# Nanobody Mutations at the Interface with NUDT5

## Target and site

The target is Nudix-type motif 5 (NUDT5), a member of the Nudix hydrolase family, shown here as what may be one domain of the protein. Structures and binding outcomes alike are computed from models; nothing here is measured.

Target sequence: NSAADGVGIIALLKRTLHKDCVVLVKQFRPPMGCHTLEFPAGLIDDNESAETAALRELKEETGYKGEVVGVTPVTCLDPGLSNCTTNIVMVNINGDDIENINPTQQLGKISDMNNAAVMYQSIIVLSLCL

The site is largely apolar. Strand residues G6 to I10, A41 to L43 and I88 form much of its floor, with F39 alongside and P30 and P31 at one edge. Charge is sparse: D5 and D45 are acidic, and R29 and E38 sit close to each other.

## Starting design

The binder is a nanobody of 124 residues, numbered sequentially rather than by an antibody scheme.

Starting sequence: QVQLQESGGGLVQTGGSLRLSCKASGRTSRINLMAWSRQAPGKQREFVASIRVGSGATYYSGSVKGRFTVSRDNAKETVYLQMNDLKPEDSAVYYCAAEVTLSGLGLPLYVSYWGRGTQVTVSS

In silico complex, binder last:
């Protein structure tokens, strides 16, 4: 039950009179030279729980404030692909909350970093029938 | 997390050479790949070159293949971009990137870190 190296985030945006949406990020991937749609993700900081890391990364990458509803155990689902382990964190976002009406990304403001990072990210909200 | 610091940019004449460096610090043990991208004013950011940590495999965009060489010094956590036969169209801000691949959801999850960039200007 040791903490993983990082988190992947399944975040559902829940709003009155809207179908639930999965929150994805559009990112420029270095080895592809193009943009991809991906789940929000990040490394867990020292002395940080997977839950805290997930909420922090979600807020930084998308601007949304969420609430954790579940965390998977640490798994090594693809050891040949990566030497990193992952917790998947399921998050609900109350889209009717005033903090979530006009979310603002906090890119380049990471507590453990002194460098400004140039992040090419955007939020894509999918209208999916769940 | 991971911090990246580029250096080595500057002004150079057409046909000249520059060597860019990017030092990685922080939680670098999880980095799977390091890469260079560039962005000229008014243009989209484009891939330049990458090197996979471990295997050392390198990849280049068509516009720089044969002129640029990416390499890595494992002991120093530093990636380099040797740029030869520079052309005015190579003028851009060059960004170093590091990628961490996480496993989850039956597919890879990617986390990318970017440096602040270093300006390269090639005069005619």
């Amino acid at each position: 039950n040791s903490a993983a190296d990082g988190v992947g985030i399944i975040a559902l945006l829940k709003r009155t009179l809207h179908k639930d949406c999965v929150v994805l990020v559009k990112q420029f991937r270095p080895p592809m030279g193009c943009h991809t749609l991906e789940f929000p993700a990040g490394l867990i900081d020292d002395n940080e729980s997977a839950e805290t890391a997930a909420l922090r990364e979600l807020k930084e990458e998308t601007g949304y404030k969420g609430e954790v509803v579940g965390v998977t155990p640490v798994t090594c689902l693809d050891p040949g692909l990566s030497n990193c382990t992952t917790n998947i964190v399921m998050v609900n976002i109350n889209g009717d909350d005033i903090e979530n009406i006009n979310p603002t990304q906090q890119l380049g403001k990471i507590s453990d970093m002194n460098n400004a990072a140039v992040m090419y990210q955007s939020i894509i909200v999918l209208s999916l029938c769940l | 997390q991971v911090q990246l610091q580029e250096s080595g940019g500057g002004l150079v004449q057409t046909g000249g050479s520059l060597r860019l460096s990017c030092k990685a610090s922080g939680r670098t043990s999880r980095i799977n790949l390091m890469a260079w991208s560039r962005q000229a004013p008014g243009k989209q950011r484009e891939f330049v070159a990458s090197i996979r940590v471990g295997s050392g495999a390198t990849y280049y965009s068509g516009s720089v293949k044969g002129r640029f060489t990416v390499s890595r010094d494992n002991a120093k956590e530093t990636v380099y971009l040797q740029m030869n036969d520079l052309k005015p169209e190579d003028s851009a801000v060059y960004y170093c990137a590091a990628e961490v691949t996480l496993s989850g959801l039956g597919l890879p999850l990617y986390v990318s870190y970017w440096g602040r960039g270093t300006q390269v200007t090639v005069s005619s």

CDR3 supplies most of the modelled contacts. L102 lies against the target's G6, C84 and T86, L105 against I10, F39 and I88, and Y110 against R29 and E38. In CDR1, R27 and R30 face the D5 side of the site. Framework residues F47 and W114 cover the prolines. This design is the first parent.

## L33->V, T101->Y and Y113->V

L33 in CDR1 rests on the target's P31. In CDR3, T101 touches L81 and S82 and makes a backbone hydrogen bond to S82, while Y113 covers L43. Predicted result for L33->V, T101->Y and Y113->V against the parent: worse. The model does not place the three new side chains reliably, so their contacts cannot be read. Two of the mutations shorten apolar or aromatic side chains, which may cost cover over P31 and L43, but the variant does not separate them. The parent stands.

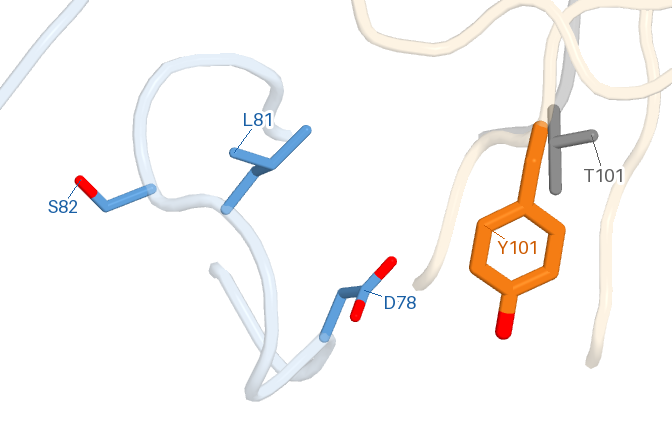
T101->Y in close-up, with the old side chain in gray, the new one in orange and target residues D78, L81 and S82 in blue. Only one of the repeated predictions is pictured each time, with dashes for its possible hydrogen bonds; some don't hold up in repeat predictions, and the text doesn't count them.

## T101->V and S112->T

Both positions are in CDR3. T101 has the contacts just described, and S112 only grazes the target's P30. Binding after T101->V and S112->T is predicted to be about the same. V101 keeps the backbone hydrogen bond to S82 but loses the side-chain contacts with L81 and S82, whereas T112 now rests on P30. Elsewhere, Q1 reaches D45 through its backbone instead of its side chain, S103 gains C76 and A35 loses P30. Small gains and losses may simply cancel. The parent is unchanged.

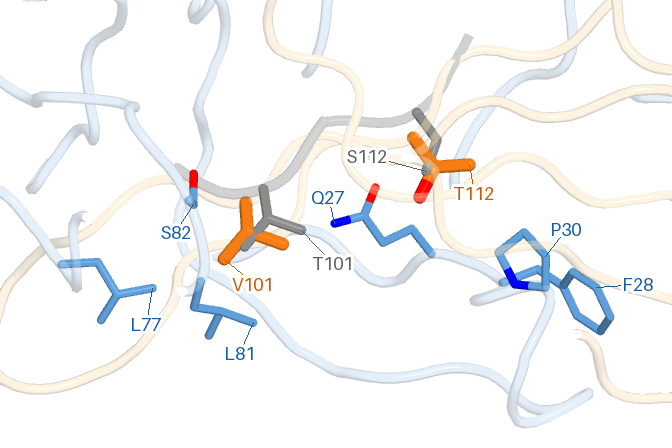
T101->V and S112->T in close-up, with target residues Q27, F28, P30, L77, L81 and S82.

## V111->W and Y113->V

V111, in CDR3, lies against the target's A41 and G42, next to Y113 on L43. In the event of V111->W and Y113->V, affinity for the target will probably decrease. Neither new side chain settles into a trustworthy position. Tryptophan is far bulkier than valine and may not fit beside A41 and G42; the loss of the tyrosine ring is an equally open explanation. The parent stays as it was.

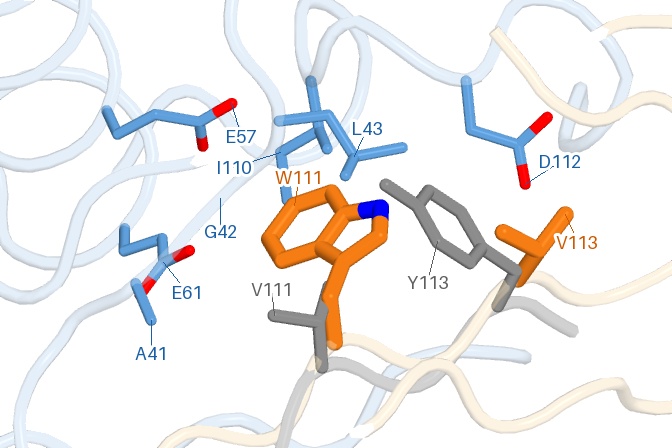
V111->W and Y113->V in close-up, with target residues A41, G42, L43, E57, E61, I110 and D112.

## R30->V and L109->F

R30 in CDR1 forms a salt bridge with the target's D5 and also touches C84. L109 in CDR3 sits on F39. The sequence containing R30->V and L109->F is predicted to bind the target more tightly. V30 gives up the salt bridge and lies against L43 and C84, while F109 reaches G8, F39 and I88. Two lighter contacts disappear, A35 with P30 and V100 with L43. The larger aromatic ring probably covers more of the apolar floor, though the share owed to each mutation is unknown. Both carry forward into a new parent.

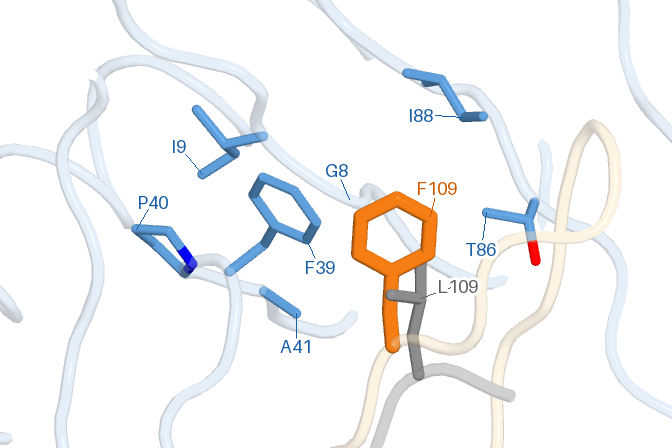
L109->F in close-up, with target residues G8, I9, F39, P40, A41, T86 and I88.

## N32->S and S55->D

N32, in CDR1, makes only slight contact with the target's L81. S55, in CDR2, has no lasting contact at all. Predicted result for N32->S and S55->D against the parent: better. Neither S32 nor D55 holds a stable contact with the target, and the only recorded gain is V30 touching D5. The contacts therefore do not explain the improvement. Both mutations join the parent.

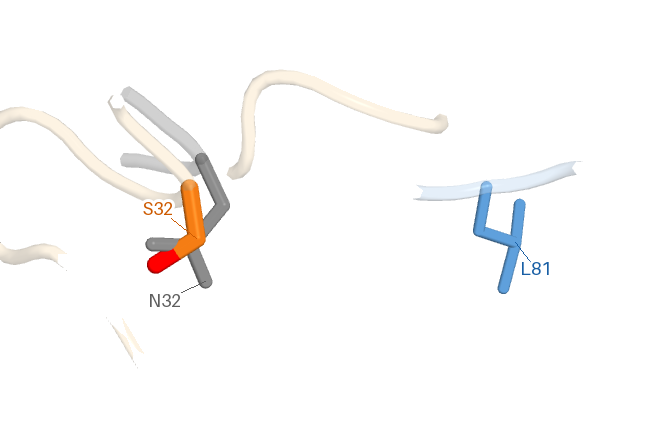
N32->S in close-up, with target residue L81.

## L105->T, P108->L and F109->A

All three are in CDR3. In the current parent, L105 lies on the target's I88, P108 has no steady contact, and F109 spans G8, F39, A41 and I88. Binding after L105->T, P108->L and F109->A is predicted to be far weaker. The new side chains cannot be positioned with confidence. Threonine is more polar than leucine and alanine lacks the phenylalanine ring, so the apolar floor is probably left less well covered. The parent is kept.

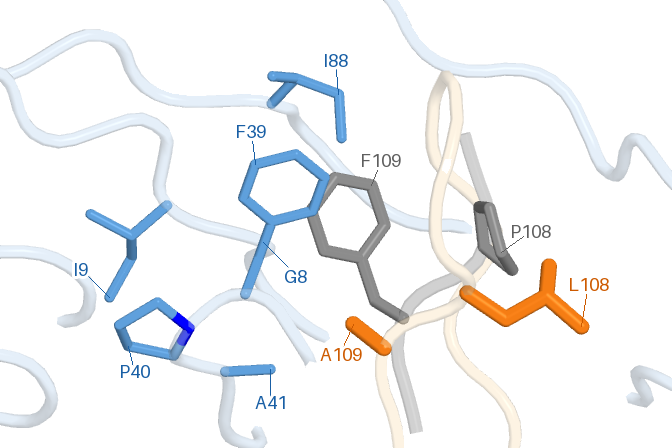
P108->L and F109->A in close-up, with target residues G8, I9, F39, P40, A41 and I88.

## V100->I, S103->V and S112->T

V100 brushes the target's L43 and C84, S103 makes a backbone hydrogen bond to T86, and S112 rests on P30. In the event of V100->I, S103->V and S112->T, affinity for the target will probably increase. I100 and T112 keep the contacts of the residues they replace. V103 changes more: its backbone bonds to both T75 and T86, and its side chain meets D78 and L81. Added apolar contact at L81 may help, but the three mutations were not tested apart. All are carried forward.

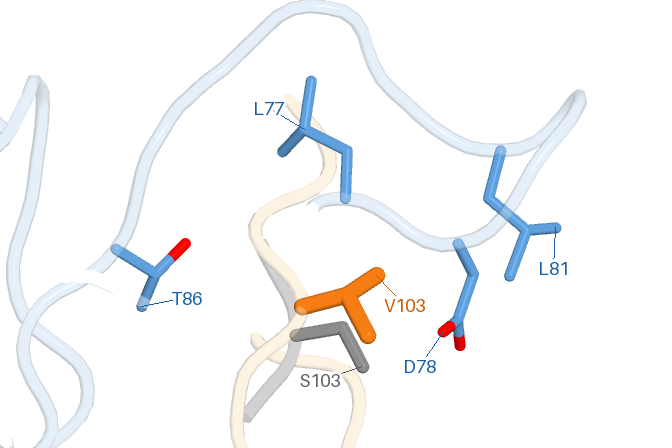
S103->V in close-up, with target residues L77, D78, L81 and T86.

## L102->A and T112->L

L102 fills the space beside the target's G6, C84 and T86, and T112 lies on P30. The sequence containing L102->A and T112->L is predicted to bind the target far more loosely. A102 still meets C84 and T86 but no longer G6, while L112 touches Q27 as well as P30. E99 loses P31 and V103 loses its backbone bond to T86; F47 gains P30 and I100 gains C84. Alanine probably fills too little of this apolar spot, although a part played by L112 cannot be excluded. The parent stands.

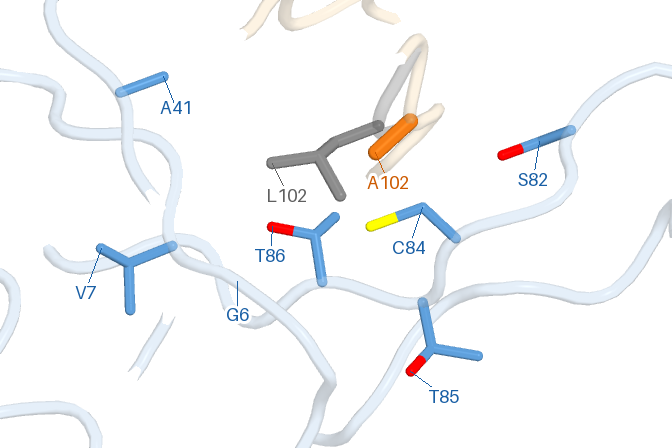
L102->A in close-up, with target residues G6, V7, A41, S82, C84, T85 and T86.

## V30->L and G106->P

V30 now touches the target's D5, L43 and C84. G106, in CDR3, lightly meets D78. Predicted result for V30->L and G106->P against the parent: far worse. L30 keeps all three contacts, and P106 has none that lasts. R27 loses its side-chain hydrogen bond to the backbone of D5, and L105 loses I88, despite new contacts from I100 to L43 and L107 to F39. Proline is much more rigid than glycine and may disturb the loop. The parent does not change.

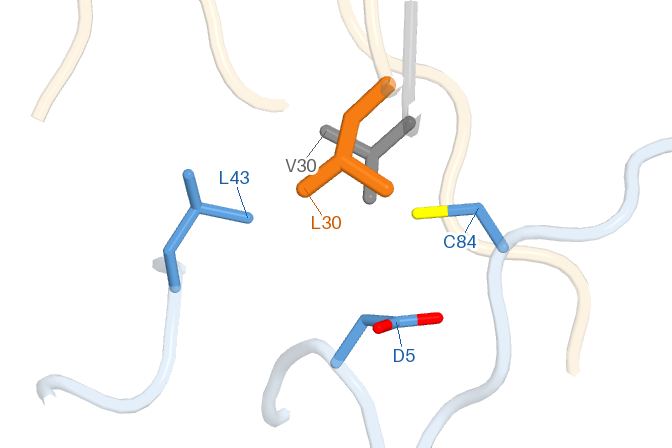
V30->L in close-up, with target residues D5, L43 and C84.

## T101->I, L102->I and L105->W

T101 contributes its backbone hydrogen bond to the target's S82, L102 covers G6, C84 and T86, and L105 lies on I88. Binding after T101->I, L102->I and L105->W is predicted to be far weaker. I102 retains all of its predecessor's contacts, and W105 adds T72 to I88. However, I101 loses the bond to S82 and merely grazes C84, and V103 loses its backbone bond to T86. I100 does gain L43. The loss of two backbone hydrogen bonds suggests that the loop no longer sits as well. The parent remains.

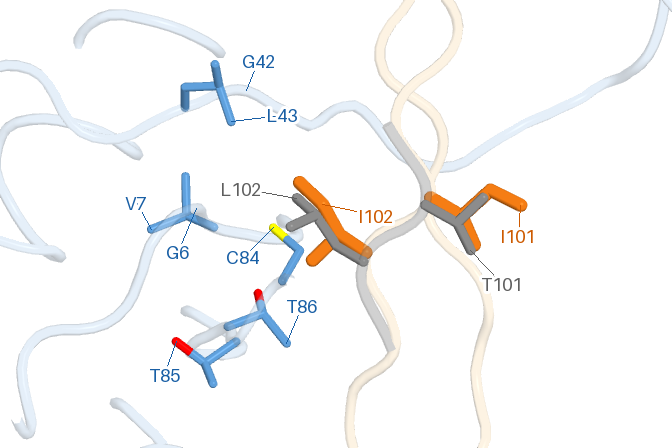
T101->I and L102->I in close-up, with target residues G6, V7, G42, L43, C84, T85 and T86.

## R27->G, F109->L and Y110->F

R27 in CDR1 is heavily engaged: its side chain hydrogen-bonds to the backbones of the target's D5 and I44, forms a salt bridge with D5 and covers L43. F109 spans G8, F39, A41 and I88, and Y110 lies against R29 and E38. In the event of R27->G, F109->L and Y110->F, affinity for the target will probably decrease by a large margin. The model gives no dependable placement for the new residues. Glycine has no side chain with which to replace arginine's charge, a likely contributor among three candidates. The parent is retained.

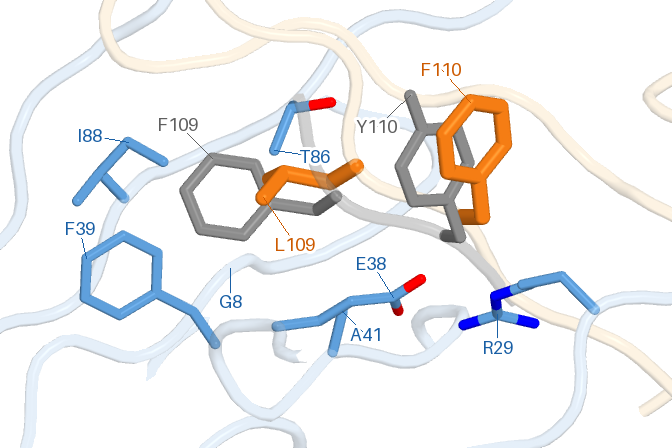
F109->L and Y110->F in close-up, with target residues G8, R29, E38, F39, A41, T86 and I88.

## V30->F, V103->S and G104->A

V30 touches the target's D5, L43 and C84. V103 has backbone bonds to T75 and T86 and lies against D78 and L81, while G104 grazes T75, T86 and I88. The sequence containing V30->F, V103->S and G104->A is predicted to bind the target more loosely. F30 keeps V30's contacts, S103 keeps only the bond to T86, and A104 rests on T86 and I88. F47 exchanges P31 for P30 and G33, I100 gains L43, and Y113 loses L43. R27 again loses its bond to the backbone of D5, as with L30, so bulk at position 30 may crowd it. The parent holds.

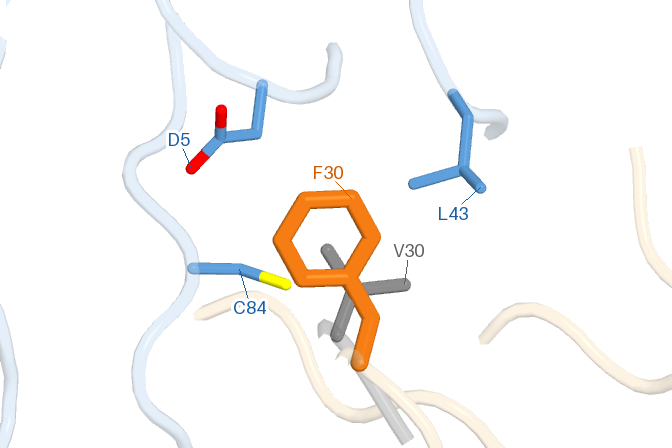
V30->F in close-up, with target residues D5, L43 and C84.

## R27->K, A35->Q and L102->V

R27 has the polar contacts with the target's D5 and I44 already described, A35 in CDR1 skims P30, and L102 covers G6, C84 and T86. Predicted result for R27->K, A35->Q and L102->V against the parent: far worse. None of the replacements is placed reliably. Lysine keeps the positive charge but can form fewer hydrogen bonds than arginine, so charge alone may not be enough at position 27. The other two mutations could matter as much. The parent is unaltered.

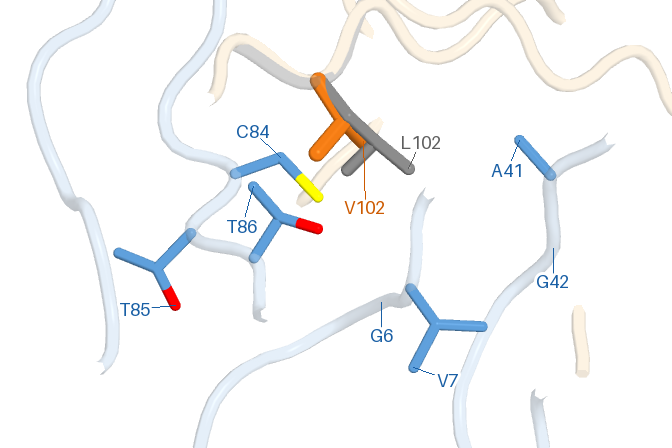
L102->V in close-up, with target residues G6, V7, A41, G42, C84, T85 and T86.

## R27->S, V30->M and Y110->N

R27 engages the target's D5, I44 and L43, V30 touches D5, L43 and C84, and Y110 lies on R29 and E38. Binding after R27->S, V30->M and Y110->N is predicted to be far weaker. S27 has no steady contact with the target, whereas M30 keeps all of V30's. N110 hydrogen-bonds to E38 but loses R29. F47 shifts from P31 to P30, and I100 gains L43. Small, neutral serine probably cannot stand in for arginine near acidic D5. The parent stays in place.

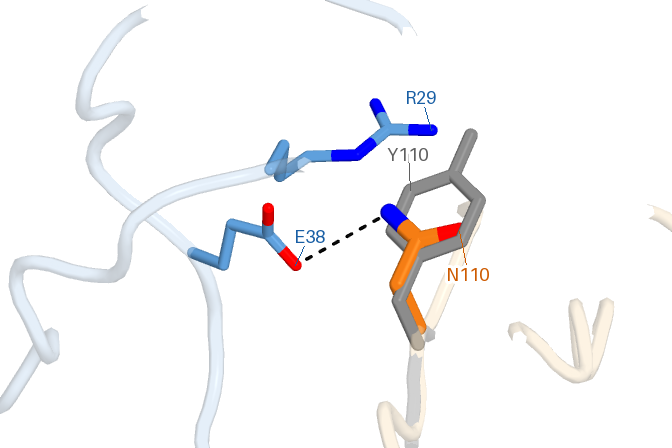
Y110->N in close-up, with target residues R29 and E38.

## R27->Y, L102->I and Y110->E

The same R27 and Y110 contacts are at stake, together with L102 against the target's G6, C84 and T86. In the event of R27->Y, L102->I and Y110->E, affinity for the target will probably decrease sharply. The new side chains have no reliable modelled position. Tyrosine lacks arginine's positive charge, and E110 would bring a negative charge near E38; either could hurt. The parent is not replaced.

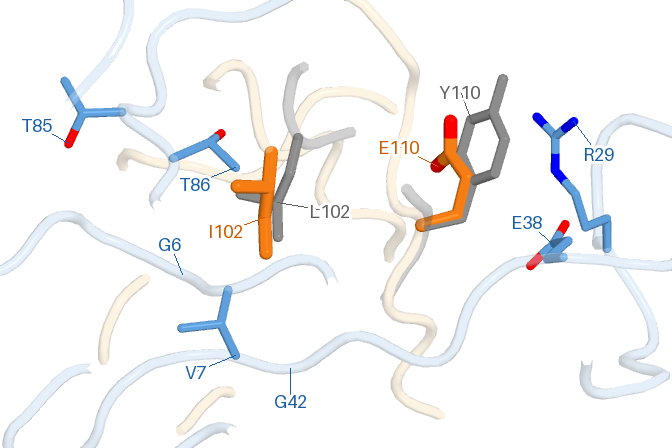
L102->I and Y110->E in close-up, with the variant laid onto the earlier design's pose and target residues G6, V7, R29, E38, G42, T85 and T86.

## S29->R, T101->N and V103->S

S29, in CDR1, has no steady contact. T101 holds the target's S82 through its backbone, and V103 bonds to T75 and T86 through its backbone while lying against D78 and L81. The sequence containing S29->R, T101->N and V103->S is predicted to bind the target more tightly. The binder's new R29 forms a salt bridge with D5 and hydrogen-bonds to N83 through both its backbone and its side chain. N101 keeps the bond to S82. S103 gives up its earlier contacts for L77, while L102 gains a backbone bond to T86 and L105 gains T75. A positive charge beside D5 is a plausible benefit, though not an isolated one. All three mutations are adopted.

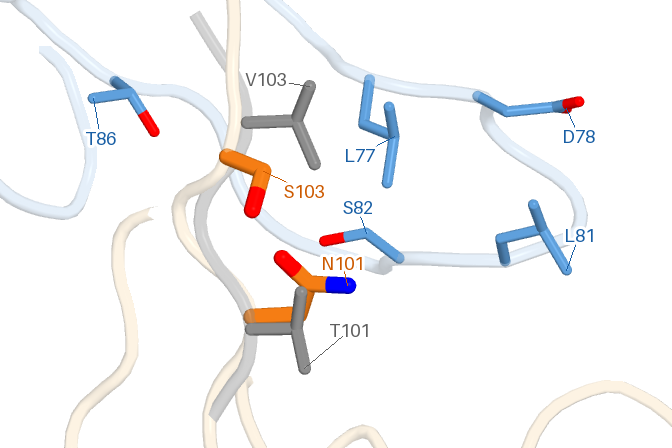
T101->N and V103->S in close-up, with target residues L77, D78, L81, S82 and T86.

## Best design

This last parent is the best design overall, and its predicted binding is far better than that of the starting nanobody. It differs from the start by S29->R, R30->V, N32->S, S55->D, V100->I, T101->N, L109->F and S112->T. Position 103 has returned to its original serine.

Final sequence: QVQLQESGGGLVQTGGSLRLSCKASGRTRVISLMAWSRQAPGKQREFVASIRVGDGATYYSGSVKGRFTVSRDNAKETVYLQMNDLKPEDSAVYYCAAEINLSGLGLPFYVTYWGRGTQVTVSS

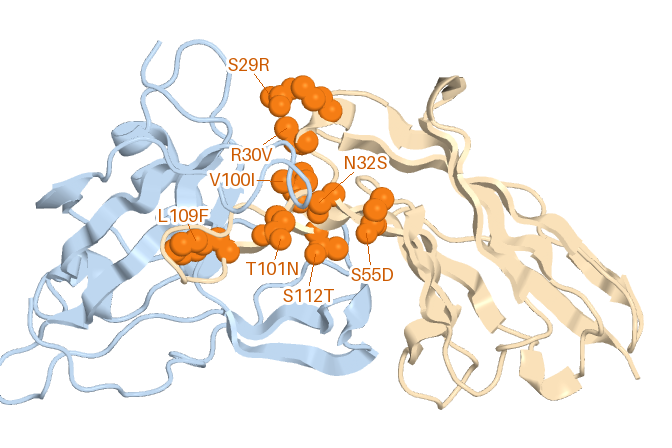
The whole final complex, with the target in pale blue, the binder in pale orange and the side chains that differ from the start as orange spheres.

## What this target wants from a binder

The predictions favor an apolar CDR3 surface framed by a few well-placed charges. Over the target's G8, F39, A41 and I88, position 109 does best with phenylalanine; leucine and alanine appear only in much weaker variants. Leucine is favored at 102, beside G6 and C84, since alanine, valine and isoleucine all accompany large losses. Leucine at 105 also outlasts threonine and tryptophan. Each of these replacements came with other mutations, so the preferences are likely rather than proven.

Near D5, the predictions favor arginine at 27 and 29. Glycine, lysine, serine and tyrosine at 27 all coincide with large losses. Position 30 favors valine: leucine, methionine and phenylalanine keep its contacts, yet none comes with a gain. Tyrosine is the safer choice at 110, against the target's R29 and E38, but every alternative there was tested alongside a change at 27. Tyrosine at 113 suits L43, with the same kind of doubt.

Some positions are more tolerant. At 101, the backbone bond to S82 survives with threonine, valine or asparagine, but not with isoleucine. At 103, both valine and serine occur in improved designs, so the surroundings seem to decide. Threonine is enough at 112, over P30.

The predictions advise against proline at 106, tryptophan at 111 and the loss of arginine at 27. The benefit seen with S32 and D55 has no explanation in the contacts and is best not treated as a rule.